# Fitting a small binder to an HxlR-family regulator

How do you grip a surface where arginines crowd around a few exposed hydrophobic side chains? Charged groups are comfortable in water, so a binder that covers the greasy spots must compensate for any charges it buries along the way. That is the problem posed by this site on an HxlR-family DNA-binding transcriptional regulator from Amycolatopsis.

The target sequence: MSKARGHSPADPVHRPEMACSLERALDLVANRSTWLILREIFYGTNRFLKLVEKTGLSTPVVADRLRRMTATGLVRKVAYQDPGRRARESYVFERPGLELMPALFALTQWGDRYLSDAGGPVAPVHAGCGSAIWVVPMCDDGHVVEPDEIGVALSRMFEPEVVSRPG

The 76-residue starting binder: EEEYLDIVFIRKGKGSNRYRAFFFEDEDDDDDLAYEFEYTADDDDDDEDLSAELEVLSEEEAEEAIDEAEEEFEEE

Here is the predicted structure of the unmutated complex.
């Protein structure tokens, strides 16, 4: 008996050429470098040269990623000026970029658990109460869902049409 | 009032995927320095192989180069 809700849903009959949202997301964020930069921006490093220093990435990689993230709306430039210095721009999240942070921290917690002997140096916390954050999936009915309880179903957009004509 | 950008990108031609980039030295004494490099933006997944030689400029030289490039871009 298959566990269709968890592992092998019925194959959809519609075309796969509707881009899945994962592919669209990966067109923006499939690089290791993109995630390292997003992490440093979240940690408060938002100037170009500091991002190069903190990430250890090459200058053209950081530059290209920031250009792409700006062009696609993940971050934006804001002006800043230190006293006695010329005005400069720094990078801050737009809402879509900030909403990648749950995915970033889900990857981090997985890496801490399986790829680190002592866990990582950073734990996200709820800024309001100080408690650690653990990233979990939640269903529309409010249940926290364990990984082996995750199933897949055809979305309503891709459900097969009603059967058609008689012979 | 003119804003001084942390890094400036100038596309090398309409529709081109090649860029000139300028950035400025942060927070050091005697940091009238800026840097210029060129790179090709592409969609490959292994951007850690990107490299570029940095050309060192004075801040004044970089500002002039940016102004000139922006003027050329605006002339159609």
């Amino acid at each position: 008996m298959s566990k269709a809700r968890g592992h092998s849903p019925a194959d959809p009959v519609h075309r796969p050429e509707m881009a899945c949202s994962l592919e669209r997301a990966l067109d923006l964020v499939a690089n290791r470098s993109t995630w390292l930069i997003l992490r440093e921006i979240f940690y408060g490093t938002n100037r170009f040269l500091k991002l190069v220093e903190k990430t250890g990435l090459s200058t053209p990689v950081v530059a290209d990623r920031l250009r792409r993230m700006t062009a696609t709306g993940l971050v934006r430039k804001v002006a800043y000026q230190d006293p006695g210095r010329r005005a400069r721009e720094s990078y801050v999240f737009e809402r879509p970029g900030l909403e990648l942070m749950p995915a970033l921290f889900a990857l981090t917690q997985w890496g801490d658990r399986y790829l680190s002997d002592a866990g990582g140096p950073v734990a996200p916390v709820h800024a309001g109460c100080g408690s650690a954050i653990w990233v979990v999936p939640m269903c529309d009915d409010g249940h926290v869902v364990e990984p082996d309880e995750i199933g897949v179903a055809l979305s309503r957009m891709f459900e097969p049409e009603v059967v058609s004509r008689p012979g | 009032e003119e804003e001084y950008l942390d890094i400036v990108f100038i596309r090398k031609g309409k529709g081109s995927n090649r860029y000139r980039a300028f950035f400025f030295e942060d927070e050091d004494d005697d940091d009238d320095l800026a840097y210029e490099f060129e790179y090709t933006a592409d969609d490959d997944d292994d951007d850690e192989d990107l490299s570029a030689e940095l050309e060192v400029l004075s801040e004044e030289e970089a500002e002039e180069a940016i102004d000139e490039a922006e003027e050329e871009f605006e002339e159609e």

Every structure and outcome here is a computational estimate, not a measurement. Each round edits the baseline, meaning the best binder so far.

## Round 1: Positions 27 and 59

The binder's loop residue Glu27 has no steady contact, and its helical Glu59 grazes target Arg88. Would Glu27 to Arg and Glu59 to Val give a firmer hold?

No, the predicted hold is about the same, and the baseline stays. The binder shifts, with Arg27 now brushing target Arg88 and Val59 lacking a partner, apparently trading one marginal contact for another.

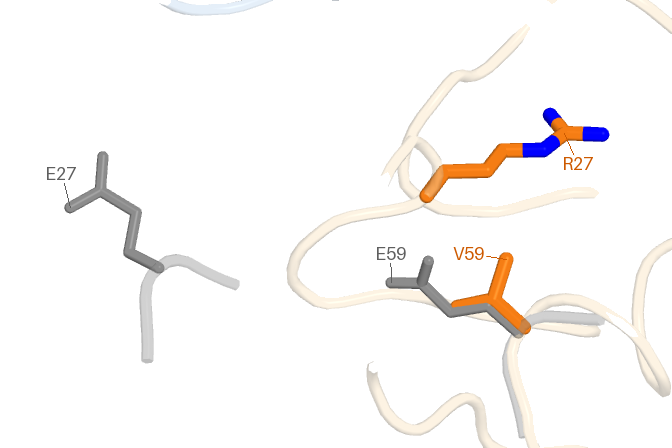
Glu27 to Arg and Glu59 to Val, with the old binder overlaid on the new pose: old side chains are gray, new ones orange, and target residues, blue elsewhere, are too distant to draw. Each close-up shows one of several predicted models, with close polar atoms joined by dashes; the text goes by what most predictions agree on, which may be fewer bonds.

## Round 2: Positions 7, 31 and 47

In the binder's loops, Ile7 rests on target Phe48 and Ala63, Asp31 has no steady partner, and Asp47 pairs with target Arg65. What would you expect from Ile7 to Glu, Asp31 to Glu and Asp47 to Ser?

Expect stronger binding, probably, and this becomes the baseline. Glu7 lightly touches target Arg47, Phe48, Arg88 and Glu89, while Ser47 makes a backbone hydrogen bond with Arg65. The pose shifts, bringing binder Val8 to target Phe48 and Lys77, and binder Ile10 to target Ala63. That reseating may explain the gain.

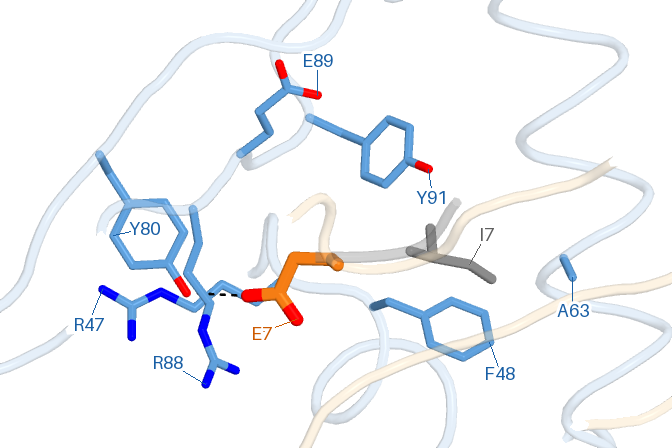
Ile7 to Glu, near target Arg47, Phe48, Ala63 and Glu89.

## Round 3: Positions 7 and 46

Binder Glu7 makes only those light contacts, while loop residue Asp46 bonds with target Asn31 and Arg65 and forms a salt bridge with Arg68. Do Glu7 to Gly and Asp46 to Arg help or hurt?

They hurt badly in the prediction, and no reliable pose emerges. Glycine may loosen its loop, and arginine may repel the target's arginines.

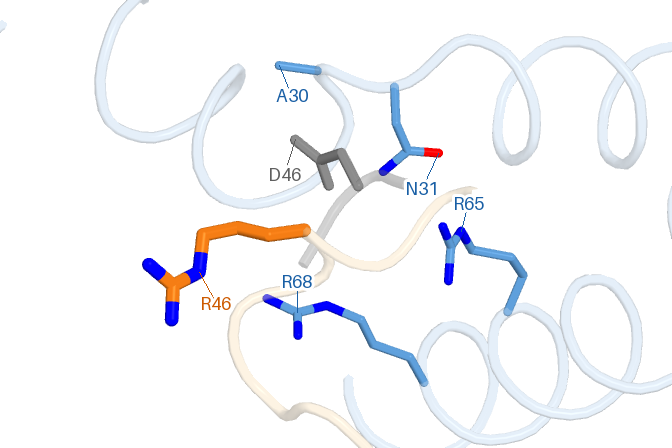
Asp46 to Arg, beside target Asn31, Arg65 and Arg68.

## Round 4: Positions 2 and 23

Binder Glu2, in a loop, skims target Ala87, while Phe23 on the second strand lies against target Phe48 and Leu49. Do Glu2 to Tyr and Phe23 to Leu reduce the hold?

Yes, the predicted hold is reduced, and the binder's placement becomes uncertain. Leucine may cover this hydrophobic patch less well than a ring, though Tyr2 could share the blame.

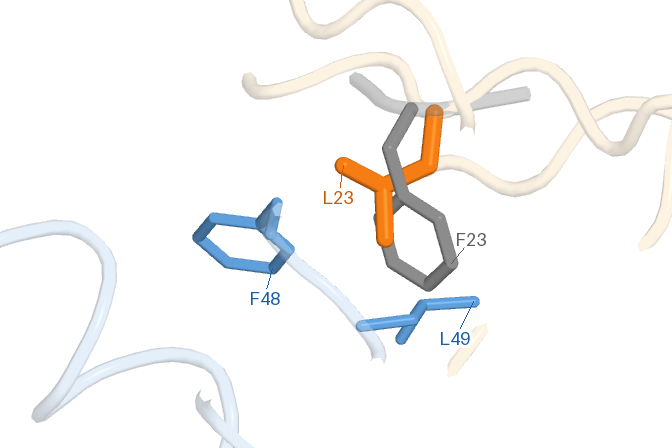
Phe23 to Leu, with target Phe48 and Leu49.

## Round 5: Positions 19, 37 and 48

On the binder's strands, Tyr19 hydrogen-bonds to target Arg67, and Phe37 covers target Thr59, Pro60 and Ala63. Its loop residue Glu48 pairs with target Arg32 and touches Ser33 and Leu57. Would Tyr19 to Asp, Phe37 to Gln and Glu48 to Gln be a gain or a loss?

A large predicted loss, with no trustworthy pose. Removing two rings and a charge together probably strips away too much support.

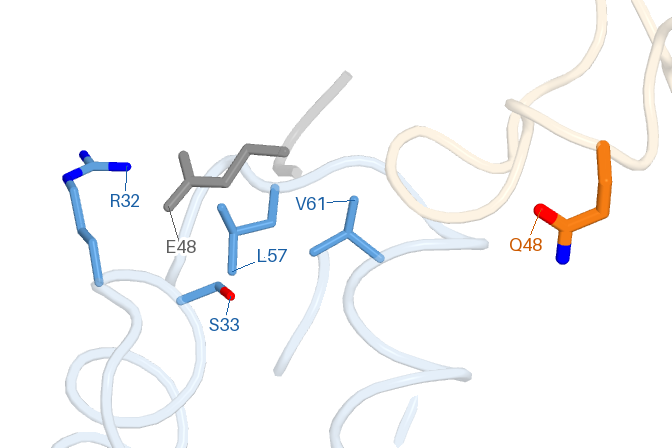
Glu48 to Gln, overlaid on the earlier pose, with target Arg32, Ser33, Leu57 and Val61.

## Round 6: Positions 4, 25 and 46

Binder Tyr4, in a loop, touches target Ala87, strand residue Glu25 touches target Leu49, and Asp46 still pairs with target Arg68. Would Tyr4 to Met, Glu25 to Asp and Asp46 to Asn make the binder hold more firmly?

No, it is predicted to hold about as firmly as before, so the round 2 baseline stays. Met4 reaches target Ala79, Ala87 and Glu89, and Asp25 keeps Leu49. Asn46 retains its hydrogen bonds but loses the salt bridge, so gains and losses may cancel.

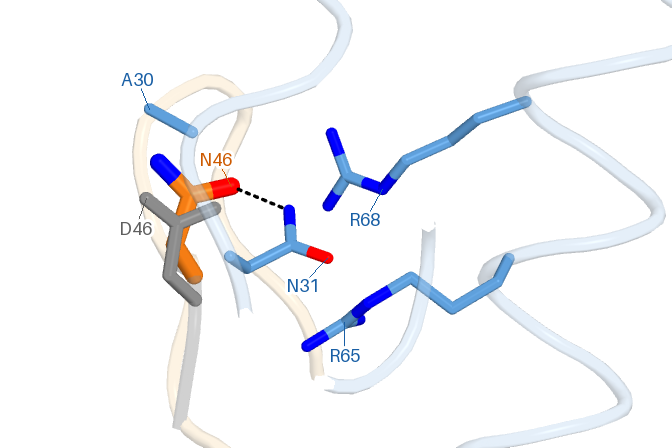
Asp46 to Asn, among target Ala30, Asn31, Arg65 and Arg68.

## Round 7: Positions 8, 27 and 43

Val8, on the binder's first strand, contacts target Phe48, Tyr91 and Lys77. In its loops, Asp/Glu side chains meet arginines: Glu27 grazes target Arg85, and Asp43 engages target Arg67 and Arg68. What would you expect from Val8 to Leu, Glu27 to Asp and Asp43 to Glu?

Expect stronger binding, probably, and all three edits carry forward. Leu8 spans target Phe48 and Ala63 while keeping the backbone bond to Lys77. Asp27 changes little and Glu43 loses the salt bridge to target Arg67, so leucine's longer reach is a plausible explanation.

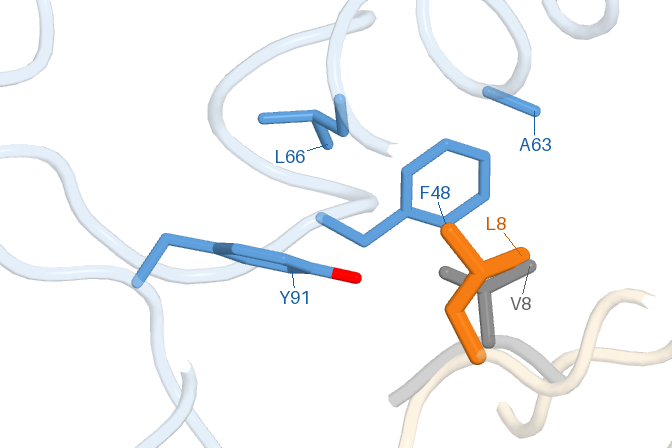
Val8 to Leu, with target Phe48, Ala63, Leu66 and Tyr91.

## Round 8: Positions 39, 45 and 48

Binder Tyr39, on the third strand, rests on target Pro60 and hydrogen-bonds to Asp64. In the following loop, Asp45 makes a backbone bond with target Arg68, and Glu48 engages target Arg32, Ser33 and Arg65. Do Tyr39 to Phe, Asp45 to Asn and Glu48 to Asp help or hurt?

They hurt predicted binding. Phe39 still packs but lacks the hydroxyl for target Asp64, and Asn45 only brushes Arg68. Asp48 keeps target Ser33 and Arg65. The lost hydrogen bonds may be responsible.

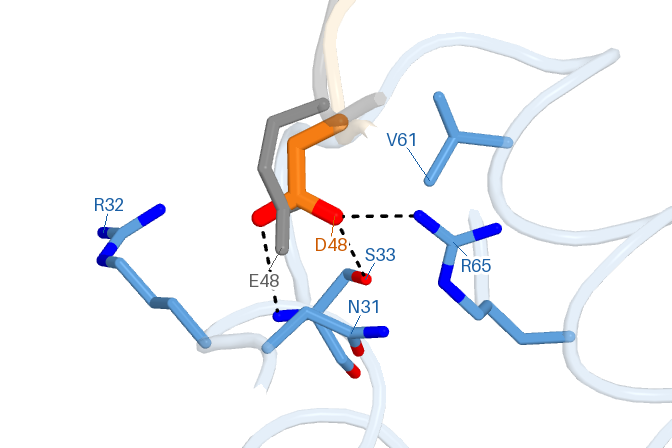
Glu48 to Asp, near target Arg32, Ser33 and Arg65.

## Round 9: Positions 41 and 48

The binder's loop residue Ala41 just reaches target Asp64 and Arg68, and Glu48 has the same partners as before. Would Ala41 to Ile with Glu48 to Asp be a gain or a loss?

A predicted gain, giving a new baseline. Ile41 leans on target Asp64, perhaps adding useful packing, while Asp48 holds target Ser33 and Arg65. This suggests that round 8 suffered from its other edits.

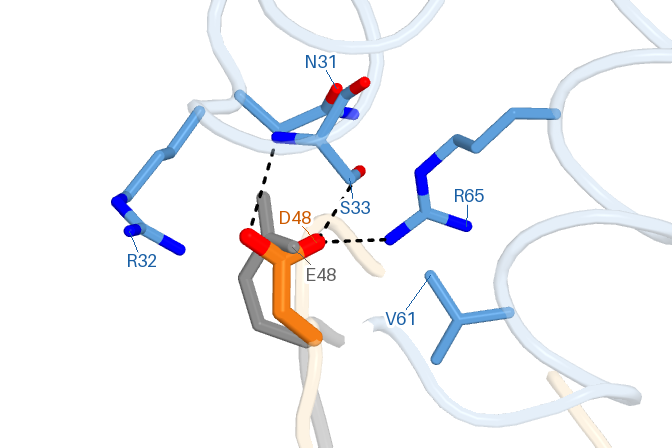
Glu48 to Asp, with target Asn31, Ser33, Val61 and Arg65.

## Round 10: Positions 34 and 46

Binder Ala34, on the third strand, has no steady partner, and Asp46 now makes just a backbone bond with target Arg65. Do Ala34 to Phe and Asp46 to Asn reduce the hold?

No, the modelled hold becomes firmer, and both are kept. Phe34 lies against target Arg86, while Asn46 skims target Ala30, Asn31 and Arg65. Aromatic rings suit arginine's flat, charged end, which may account for the improvement.

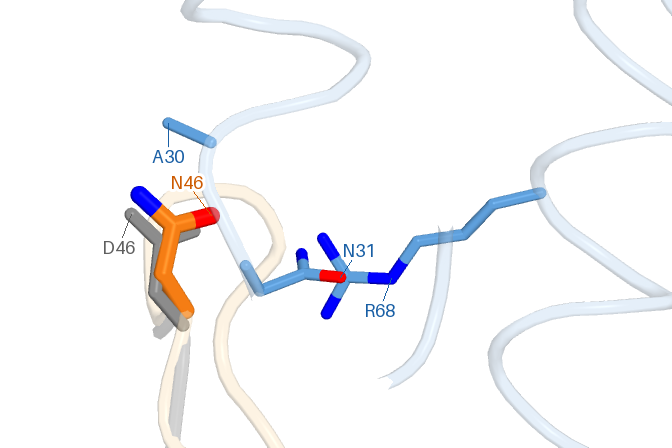
Asp46 to Asn, beside target Ala30, Asn31 and Arg68.

## Round 11: Positions 4, 11 and 23

Binder Tyr4 touches target Ala87, Arg11 on the first strand has no steady contact, and Phe23 covers target Phe48, Leu49 and Thr59. Would Tyr4 to Met, Arg11 to Ile and Phe23 to Tyr give a firmer grip?

Yes, the predicted grip is firmer, and this becomes the baseline. Met4 meets target Arg86, Tyr23 keeps the same patch, and Ile11 stays off the interface. Binder Leu8 gains a backbone bond to target Glu89, but the contacts single out no edit.

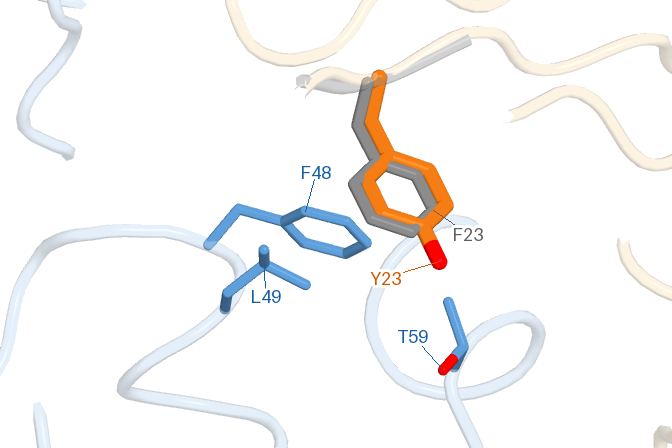
Phe23 to Tyr, against target Phe48, Leu49 and Thr59.

## Round 12: Positions 7, 42 and 59

Binder Glu7 now pairs with target Arg47 and hydrogen-bonds with Glu89. Loop residue Asp42 makes a backbone bond with target Arg68, and Glu59 pairs with target Arg86. What would you expect from Glu7 to Tyr, Asp42 to Tyr and Glu59 to Tyr?

Expect much weaker binding, likely. Tyr42 keeps its backbone bond, but Tyr7 merely rests on target Glu89 and Tyr59 loses contact. The missing salt bridges are a probable cause.

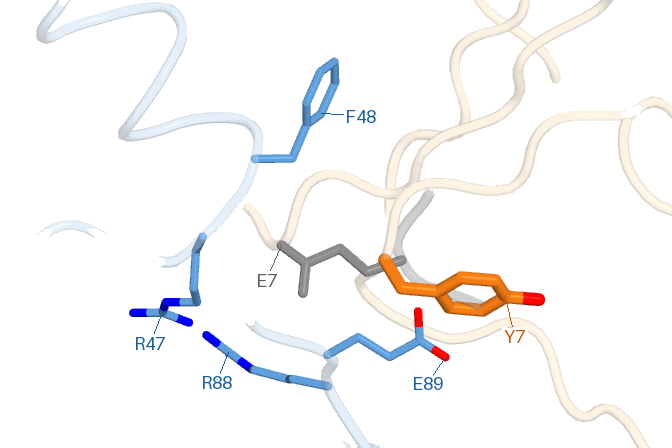
Glu7 to Tyr, near target Arg47, Phe48, Arg88 and Glu89.

## Round 13: Positions 19 and 25

On the binder's second strand, Tyr19 lies against target Arg67 and hydrogen-bonds to it, while Glu25 touches target Leu49. Do Tyr19 to Asn and Glu25 to Tyr help or hurt?

They hurt computed binding severely. Tyr25 still meets target Leu49, but Asn19 hardly reaches Arg67. As in round 5, a short side chain seems a poor substitute for Tyr19, although losing Glu25's charge may also matter.

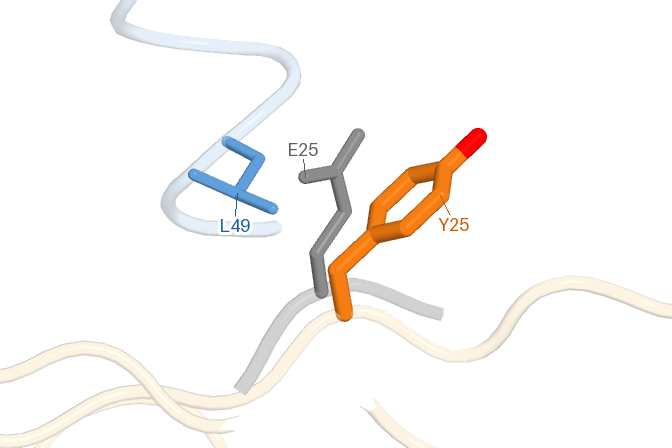
Glu25 to Tyr, beside target Leu49.

## Round 14: Positions 25 and 37

Binder Glu25 touches target Leu49, and Phe37 on the third strand covers target Thr59 and Pro60. Would Glu25 to Arg and Phe37 to Gln be a gain or a loss?

A large predicted loss. Arg25 has no steady contact, while Gln37 keeps both neighbors and even hydrogen-bonds to target Thr59. That bond apparently cannot offset losing the ring, adding positive charge against an arginine-rich target, or both.

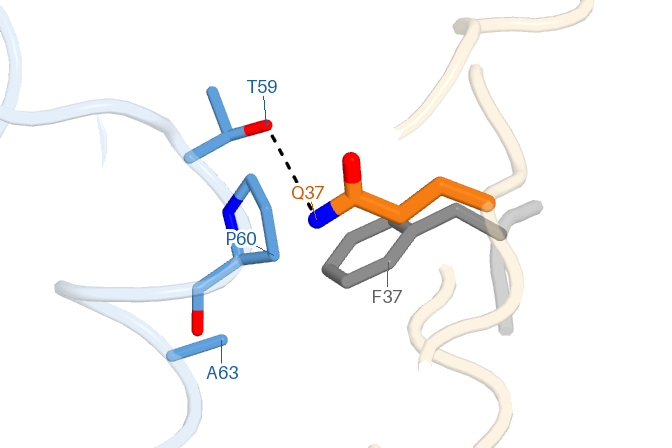
Phe37 to Gln, with target Thr59, Pro60 and Ala63.

## Round 15: Positions 24 and 73

The binder's strand residue Phe24 rests on target Arg86, while its helical Phe73 has no steady target contact. Do Phe24 to Arg and Phe73 to Ala reduce the hold?

Yes, the predicted hold is reduced. Arg24 puts a like charge beside target Arg86, which loses binder Glu59 and pairs with Glu3 instead. Repulsion is a likely cause, though Ala73 might also weaken the binder's fold.

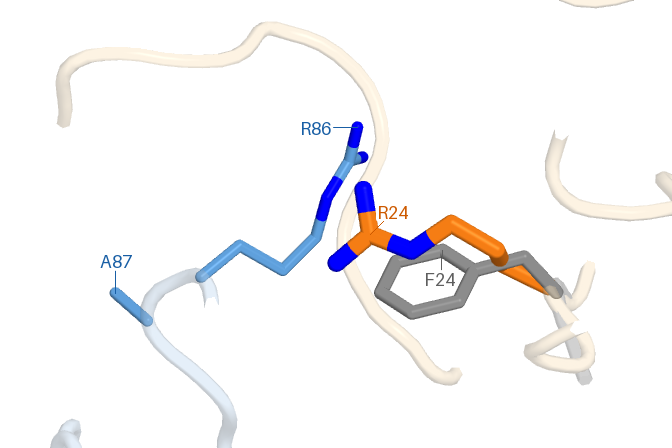
Phe24 to Arg, near target Arg86 and Ala87.

## What this target wants

The round 11 design is the best overall, with far better predicted binding than the start and a confidently modelled interface.

Its sequence: EEEMLDELFIIKGKGSNRYRAFYFEDDDDDEDLFYEFEYTIDEDDNSDDLSAELEVLSEEEAEEAIDEAEEEFEEE

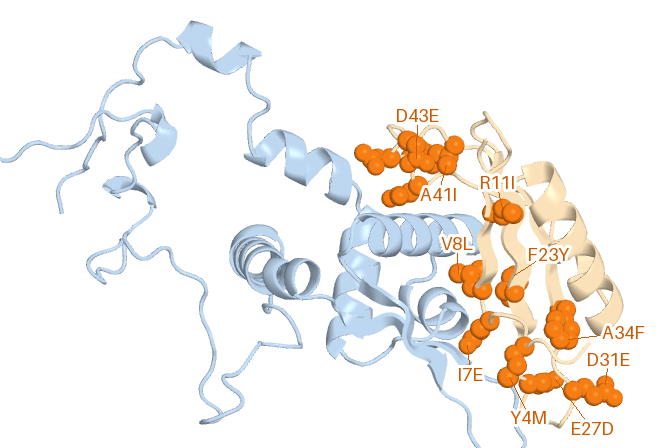
The final complex, with the target pale blue, the binder pale orange and side chains changed from the start as orange spheres.

The predictions favor a hydrophobic, largely aromatic binder sheet. Leu8 and a ring at position 23 cover target Phe48, while Phe37 and Tyr39 cover target Pro60. Tyrosines at 19 and 39 add hydrogen bonds to target Arg67 and Asp64, and phenylalanines at 24 and 34 meet target Arg86.

Around that sheet, they favor acids facing arginines: binder Glu7 with target Arg47, Asp26 with Arg85 and Arg88, Asp48 with Arg65, and Glu59 with Arg86. The binder loop from 42 to 47 relies largely on backbone bonds and accepts neutral polar residues at 46 and 47.

Because the edits come in groups, these individual preferences remain inferences. Taken together, the predictions argue against replacing interface rings with smaller side chains, removing several acids at once, or placing arginine right against the target's own.